Q: What surface of the target does this minibinder cover?

A: A mostly helical face of D-serine ammonia-lyase from Cytophagales. The binder lays its strands across a patch of alanines and other nonpolar residues, bordered by charged ones. The structures are models, so every effect on binding is a prediction rather than a measurement.

Q: Here is the target: MSIDCTNIQSPGLLVFPEKVKENIAYVLSLVGGDANRLRPHIKTHKTKEVNDLLLAAGITKFKCATIAEAELLALSHAPSVLLSMQATGPYIYRLVELVKTYPKSRFACLIDDFHAAEAISTIFQSHGINIDVFIDINVGMNRTGIRPALAATLIQQIKSLPAITISGLHAYDGHIRDLNLEDRKLHVQTDFVEFEALVQAISSEFPDLELCVGGTPSFLVHHKNPAYVCSPGTFVFFDAGYAALYPENSLEPALYIISRIISKPSKTTICLDLGHKSVAAENTIENRVRFIDRPEFILVSQSEEHGIVEVPDSDVFEIGQEFYMIPFHVCPTVALHANLQVIENNQLAGIWEVKARNRKINI

And the starting binder, our first baseline: MEIKVTEYFADDDGDSVRAFVNLATYKDDDGNEVVVFEVVYFFRKDGKLYMIVRLVTTVFKDGKLISIEFEEIREVIDDDN

Structure prediction before any mutation:
């Protein structure tokens, strides 16, 4: 990596817009350039500028997980915004304000429970507004959603409610992470058989539902089904944890961590300004970062603002020397930083604010 | 309600096929339409042919799906030639 890092802060995140664009182009190529087949999730990046790049590529449908992400999409002029979260309690009133404040964006949310649907229906009706809903179907993730066998009753109950309209089905399959693509295909086919049967059974009554499925790992399977709208998200930046799931030379990392040596505690260790406040620490210590061009570097411990790295000989390195690395999981790593440092022509070119890391922008 | 046999996805290598197979259509004692069908996946892996089958029973009242039930049918492995 040949970057002029004189004015680049560490610990920090570096984003490469040209690599983001290349990753967007790759994902579009897999759906034959048909942007209507995509509903990318913005939880990975939480930035206006990546929304703008996706929109410039012709993508008009987006998925998000928080009210702030939904507002950021509306501020980016996204035409279609699916809030991939079940709204309860005070969250419903924030959703009302979102819909009223941004009438040029079409919003939807997830439903998997009749009493939750009644609450949304009642509140939206009392405010004289409507919202679309996607029925969330559990295809084996066992996080949210109704099982396909229970969905028929729920669909009929929801259909009778005022102020809400069933516009789609949603099925997230984040549990499907088979490294071998043929095994992943079998896993998807197995877990989606009841979902497909449900879709077939309701198609006469609901001929125009959007079928929003999957994430970045299962995209390599679902993109081949022309009936599906696919929701990859991690692809915009990509990470070391997902690299094994994709063909060589398909997606490239577009986001890197910069860190510097702040101490050399022994002849075989260096201390980086790389703590678990700077990179996602959900994985075991050996699976948090991949060092660029340093296969001999072993991250052995972290505290909040420090990382201890084993090296063959610390004397060959200088205090303040920078290193670059890729996070194993980019989504929670981005959320630890207020800003992304933008790299163009091997130098700092600007800042992208991680605006939607906040739970509230205005709404 | 008709469910037609559909050959919908063969992957680029022709290694998998999906079909919906109508087995029965009748009215139950309450006058509801019952449609029984199979979802069948055929796929080839490591030179073997696999089949995954799920039996599906749907009940319609006035054209509206009111019940869907699934019965697992075991994987059938065909090792012939």
């Amino acid at each position: 990596m040949s970057i002029d890092c004189t004015n680049i802060q560490s610990p920090g995140l570096l984003v490469f817009p040209e690599k983001v664009k290349e990753n967007i182009a790759y994902v579009l190529s897999l759906v034959g350039g048909d942007a209507n087949r995509l509903r990318p999730h913005i939880k990975t990046h939480k930035t206006k500028e990546v929304n703008d790049l996706l929109l410039a590529a012709g993508i008009t449908k987006f998925k998000c997980a928080t009210i702030a992400e939904a507002e950021l999409l509306a501020l980016s002029h996204a035409p279609s915004v699916l809030l991939s979260m079940q709204a309860t309690g005070p969250y419903i009133y924030r959703l009302v304000e979102l819909v009223k404040t941004y009438p040029k964006s079409r919003f939807a949310c997830l439903i998997d429970d009749f009493h939750a649907a009644e609450a949304i229906s009642t509140i939206f009706q009392s405010h004289g507004i409507n919202i679309d809903v996607f029925i969330d179907i559990n295809v084996g993730m066992n996080r949210t959603g109704i099982r396909p066998a229970l969905a028929a009753t729920l669909i009929q109950q929801i259909k009778s409610l005022p102020a809400i309209t069933i516009s789609g089905l949603h099925a997230y399959d984040g549990h499907i992470r088979d490294l071998n693509l043929e095994d992943r295909k079998l896993h998807v086919q197995t877990d989606f058989v009841e979902f497909e049967a449900l879709v077939q059974a309701i198609s006469s009554e609901f001929p125009d539902l959007e079928l929003c499925v999957g994430g970045t790992p299962s995209f390599l399977v679902h993109h081949k089904n022309p009936a599906y709208v696919c929701s990859p998200g991690t692809f915009v930046f990509f990470d070391a944890g997902y690299a094994a799931l994709y063909p060589e030379n398909s997606l490239e990392p577009a986001l890197y961590i910069i860190s510097r040596i702040i101490s050399k505690p022994s002849k075989t260790t260096i201390c980086l300004d790389l703590g678990h406040k700077s990179v996602a620490a959900e994985n075991t210590i050996e699976n948090r970062v991949r060092f660029i061009d340093r296969p001999e570097f072993i991250l052995v411990s972290q505290s909040e603002e420090h990382g201890i790295v084993e090296v063959p000989d610390s004397d060959v390195f200088e205090i303040g020397q920078e290193f670059y690395m890729i996070p194993f999981h980019v989504c929670p790593t981005v959320a630890l930083h207020a800003n992304l440092q933008v790299i163009e022509n091997n130098q700092l070119a600007g800042i992208w604010e991680v605006k939607a890391r906040n739970r509230k922008i205005n709404i | 309600m008709e469910i037609k046999v559909t050959e919908y996805f063969a992957d680029d290598d022709g290694d998998s096929v999906r079909a919906f197979v109508n087995l029965a259509t009748y009215k139950d004692d309450d006058g509801n339409e019952v449609v029984v069908f199979e979802v069948v996946y055929f796929f080839r892996k490591d030179g073997k042919l696999y089949m995954i089958v799920r039996l599906v029973t749907t009940v319609f009242k006035d054209g509206k799906l009111i019940s869907i039930e699934f019965e697992e049918i075991r994987e059938v492995i065909d090792d012939d030639n």

Is the variant with D to E at position 11, Y to V at 41 and G to N at 63 a stronger or weaker binder than the baseline?

A: Neither; it is predicted to be about on par. V41 keeps target Q189 but loses the tyrosine's contact with V193 and hydrogen bond to E196. E11 gives up the salt bridge to target K185, while binder D15 gains bridges to K185 and K224, perhaps compensating. N63, like the glycine, only grazes target E205. The baseline stays.

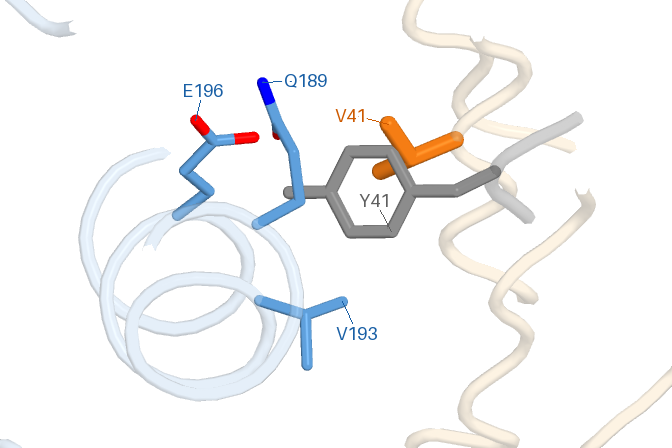
Y to V at position 41 near target Q189, V193 and E196, with the old side chain gray, the new orange and the target blue. The close-ups each come from a single predicted structure, whose polar contacts are dashed; only those that persist from model to model count as bonds in the text.

Q: I'm curious whether I to L at position 66 with I to V at 68 leaves the target bound more firmly.

A: No, far less firmly in the prediction, with no reliable placement of the binder. I68 rests against target A149 and L198, while I66 only brushes A152 and T153. The shorter valine may underfill that nonpolar patch, but the two effects can't be separated.

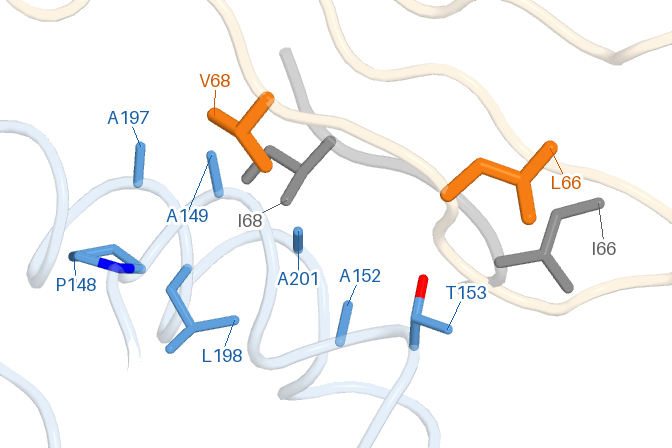
I to V at position 68 and I to L at 66, near target A149, A152, T153 and L198.

Q: Is the variant with F to Y at position 20 and L to I at 65 a stronger binder?

A: No, it is predicted to be much weaker, and its docking is uncertain. F20 lies against target E196 and Q200. L65 nestles among A152, A201 and I202, with a backbone hydrogen bond to Q156. Isoleucine branches nearer the backbone and may fit poorly, though the added hydroxyl at 20 could also matter.

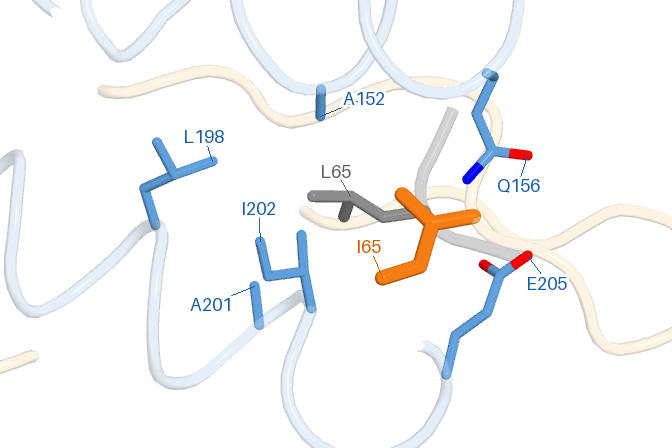
L to I at position 65, near target A152, Q156, A201 and I202.

Q: What happens to binding if we go with F to Y at position 60 and K to S at 64?

A: It is predicted to improve. Y60 keeps the ring against target A201 and adds a hydrogen bond to its backbone. K64 lay along target Q156 and E205, close to the like charge of K159; S64 hydrogen-bonds to K159 and E205. Both the new bonds and the relieved repulsion plausibly help. This pair joins the baseline.

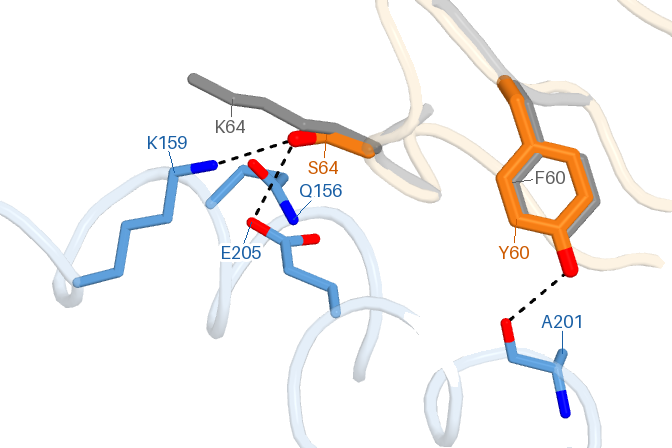
K to S at position 64 and F to Y at 60, near target K159, A201 and E205.

Q: Is the variant with F to K at position 43 and I to S at 68 stronger or weaker than this baseline?

A: Far weaker, by prediction, with no trustworthy bound arrangement. F43 covers target L186, and I68 covers A149 and L198. Both substitutions put polar groups against nonpolar surface, so either could be responsible.

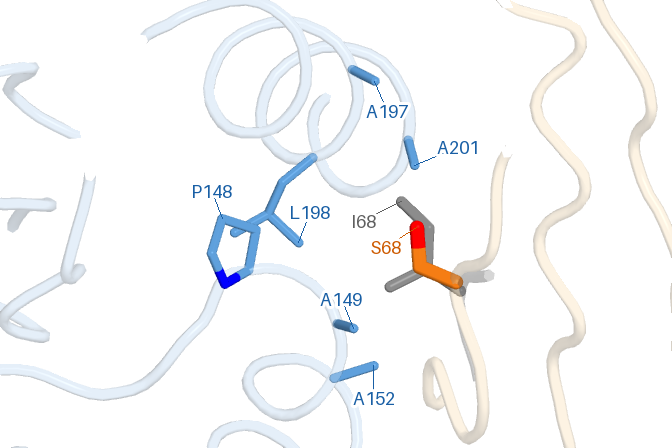
I to S at position 68, laid onto the earlier design's pose, near target A149 and L198.

Q: Do F to L at position 43, D to K at 46 and I to L at 73 leave the target bound more firmly?

A: No, about as firmly in the model. L43 still covers target L186 and also meets K185, while binder Y50 and I52 gain contact with L186. K46 only skims target E182, and residue 73 has no lasting contact either way. None is carried forward.

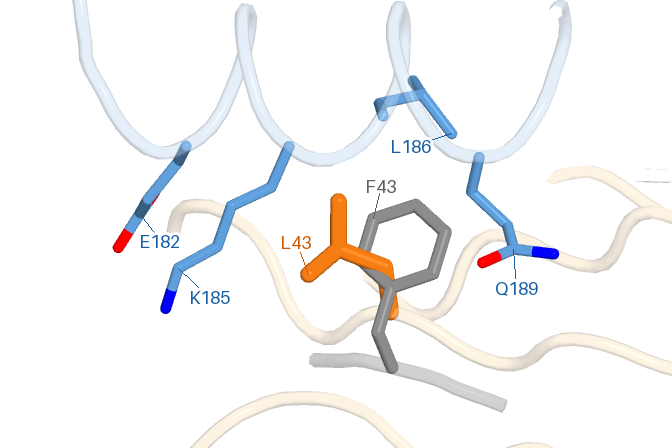
F to L at position 43, near target K185 and L186.

Q: Is the variant with R to K at position 54, L to E at 55 and I to L at 73 a stronger binder?

A: Yes, it is predicted to be stronger. K54 keeps the arginine's contacts with target V193 and E194, including the salt bridge to E194. Residue 55 stays clear of the target, and L73 just reaches T190 and V193. Binder D11 gains target K224 and I52 shifts from T190 to L186, but the contacts don't clearly explain the gain. All three enter the baseline.

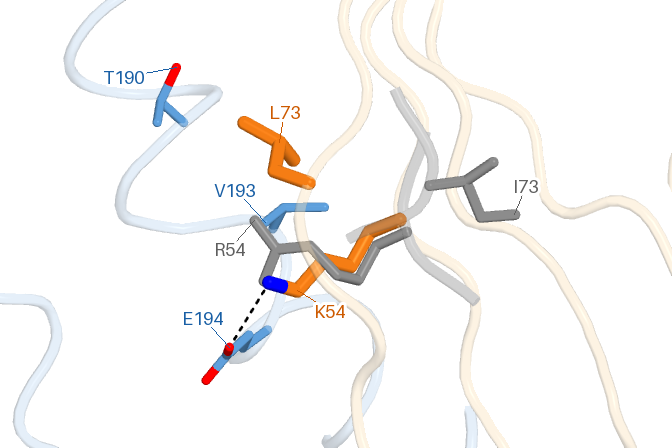
R to K at position 54 and I to L at 73, near target T190, V193 and E194.

Q: What happens now with just F to L at position 43 and D to K at 46?

A: Predicted binding is roughly unchanged. Leucine again covers target L186, suggesting that an aromatic ring is optional there. K46 gains a backbone hydrogen bond to target E182 without evident benefit. The baseline stays.

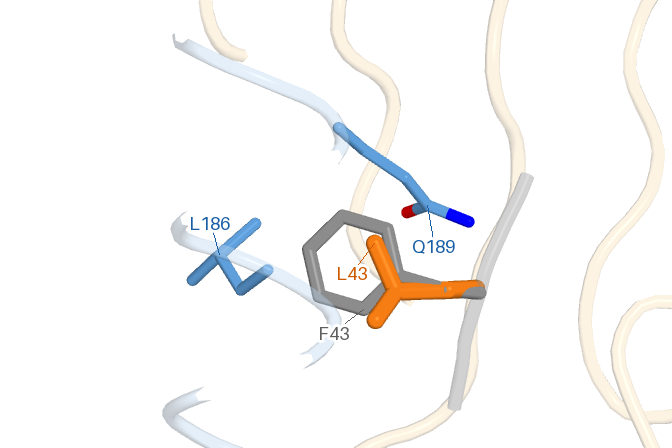
F to L at position 43, near target L186 and Q189.

Q: Is the variant with Y to W at position 60 and L to N at 65 stronger or weaker?

A: Much weaker in the prediction, which finds no dependable binding position. Tryptophan lacks the hydroxyl that bonds to the backbone of target A201, and asparagine brings a polar amide to the nonpolar site formed by A152, A201 and I202. Either could be costly.

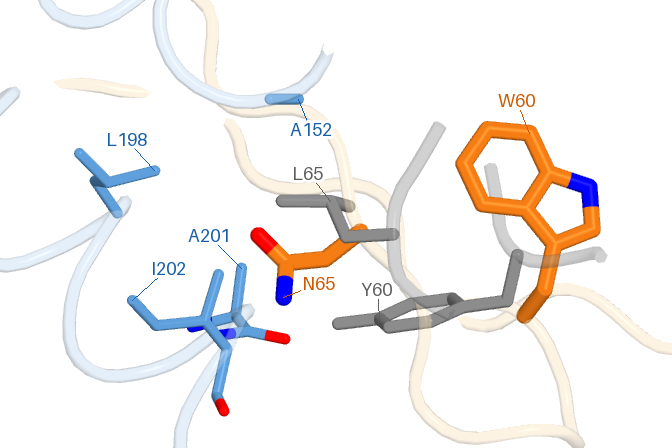
L to N at position 65 and Y to W at 60, laid onto the earlier design's pose, near target A152, A201 and I202.

Q: I'm curious whether D to I at position 12 with D to K at 46 gives a firmer hold.

A: No, the computed hold is far weaker. D12 only grazes target K224, and neither new residue makes a lasting contact. Binder F9, D11 and R18 lose contact with target N225, K224 and E196, respectively. Since K46 was tolerated earlier, I12 is the likelier cause, perhaps by disturbing this acidic loop.

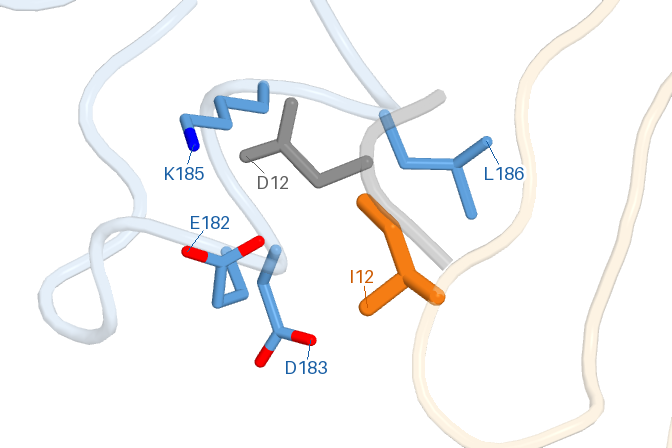
D to I at position 12, with the old binder laid onto the new pose, near target E182, D183, K185 and L186.

Q: Is the variant with D to E at position 11 and L to M at 65 a stronger binder?

A: No, it is expected to be far weaker, and the model can't place it with confidence. D11 forms a salt bridge with target K185 and touches K224, yet E11 appeared earlier without overall loss. That points tentatively to methionine, which is longer and more flexible than leucine, fitting poorly against target A152, A201 and I202.

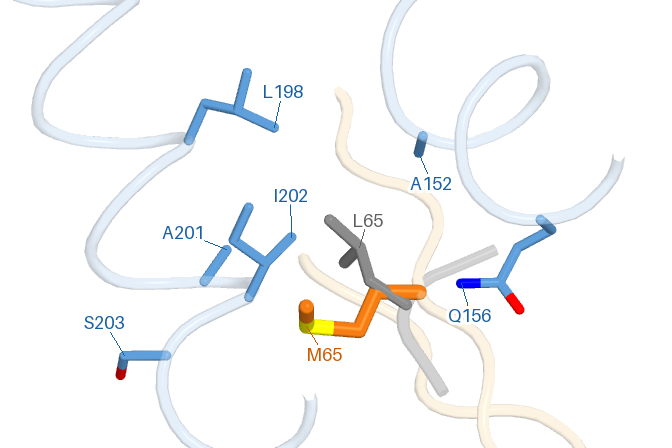
L to M at position 65, laid onto the earlier design's pose, near target A152, A201 and I202.

Q: What happens with E to K at position 7, F to M at 37 and Y to L at 41?

A: Predicted binding gets weaker. M37 loses the ring's contacts with target A197 and Q200, and binder V39 also leaves A197. L41 keeps Q189 but drops V193 and the hydrogen bond to E196. Residue 7 only brushes Q200 either way. V41 lost that same bond in a variant that held level, so uncovering A197 may matter more.

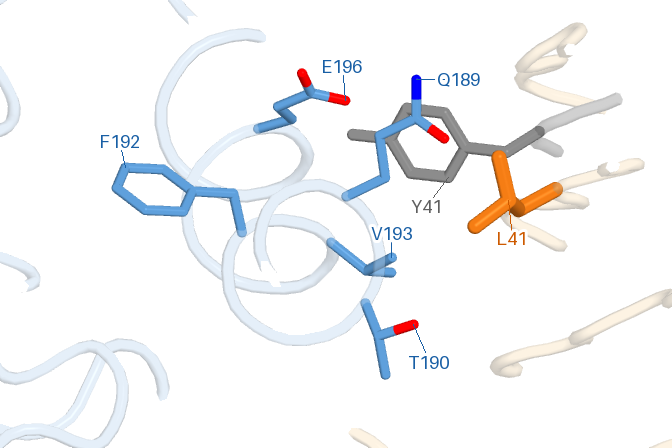
Y to L at position 41, near target Q189, V193 and E196.

Q: Is the variant with L to M at position 65 and F to Y at 70 stronger or weaker?

A: Far weaker, as predicted, and without a credible docked structure. F70 spans target P148, A149, E194 and A197, where a hydroxyl may be hard to accommodate. But M65 recurs with a different partner and the same outcome, so F70's role remains unclear.

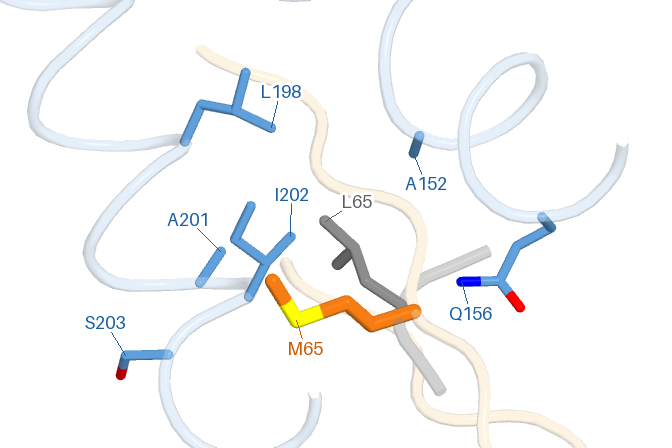
L to M at position 65, laid onto the earlier design's pose, near target A152, Q156, A201 and I202.

Q: Which design comes out best?

A: The one carrying K54, E55, Y60, S64 and L73. It is predicted to bind better than the start, with a confidently modelled interface: MEIKVTEYFADDDGDSVRAFVNLATYKDDDGNEVVVFEVVYFFRKDGKLYMIVKEVTTVYKDGSLISIEFEELREVIDDDN

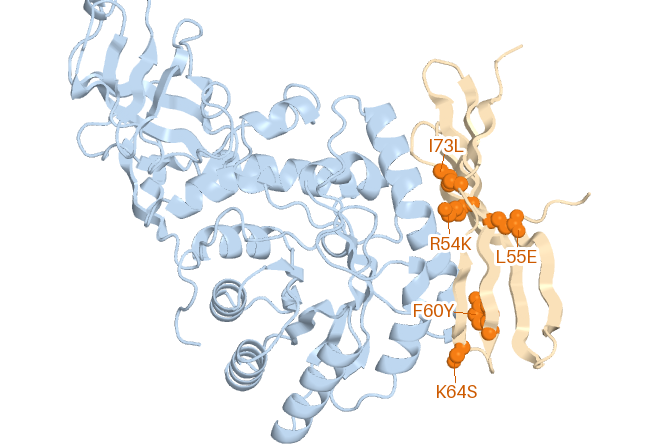
The final complex, with the target pale blue, the binder pale orange and side chains that differ from the start as orange spheres.

Q: What does this target want from a binder?

A: The predictions favor a nonpolar center: binder L65 against target A152, A201 and I202, I68 against A149 and L198, and F37, V39 and F70 around A197. Position 43 takes phenylalanine or leucine over target L186.

At the rim, they favor complementary polar groups: binder Y60 bonding to the backbone of target A201, a small S64 by K159 and E205, positive residues at 18 and 54 facing E196 and E194, and an acidic loop near K185 and K224.

They argue against replacing L65 or I68, even conservatively, or making position 12 nonpolar, although each of those substitutions comes paired with another, so individual blame remains an inference.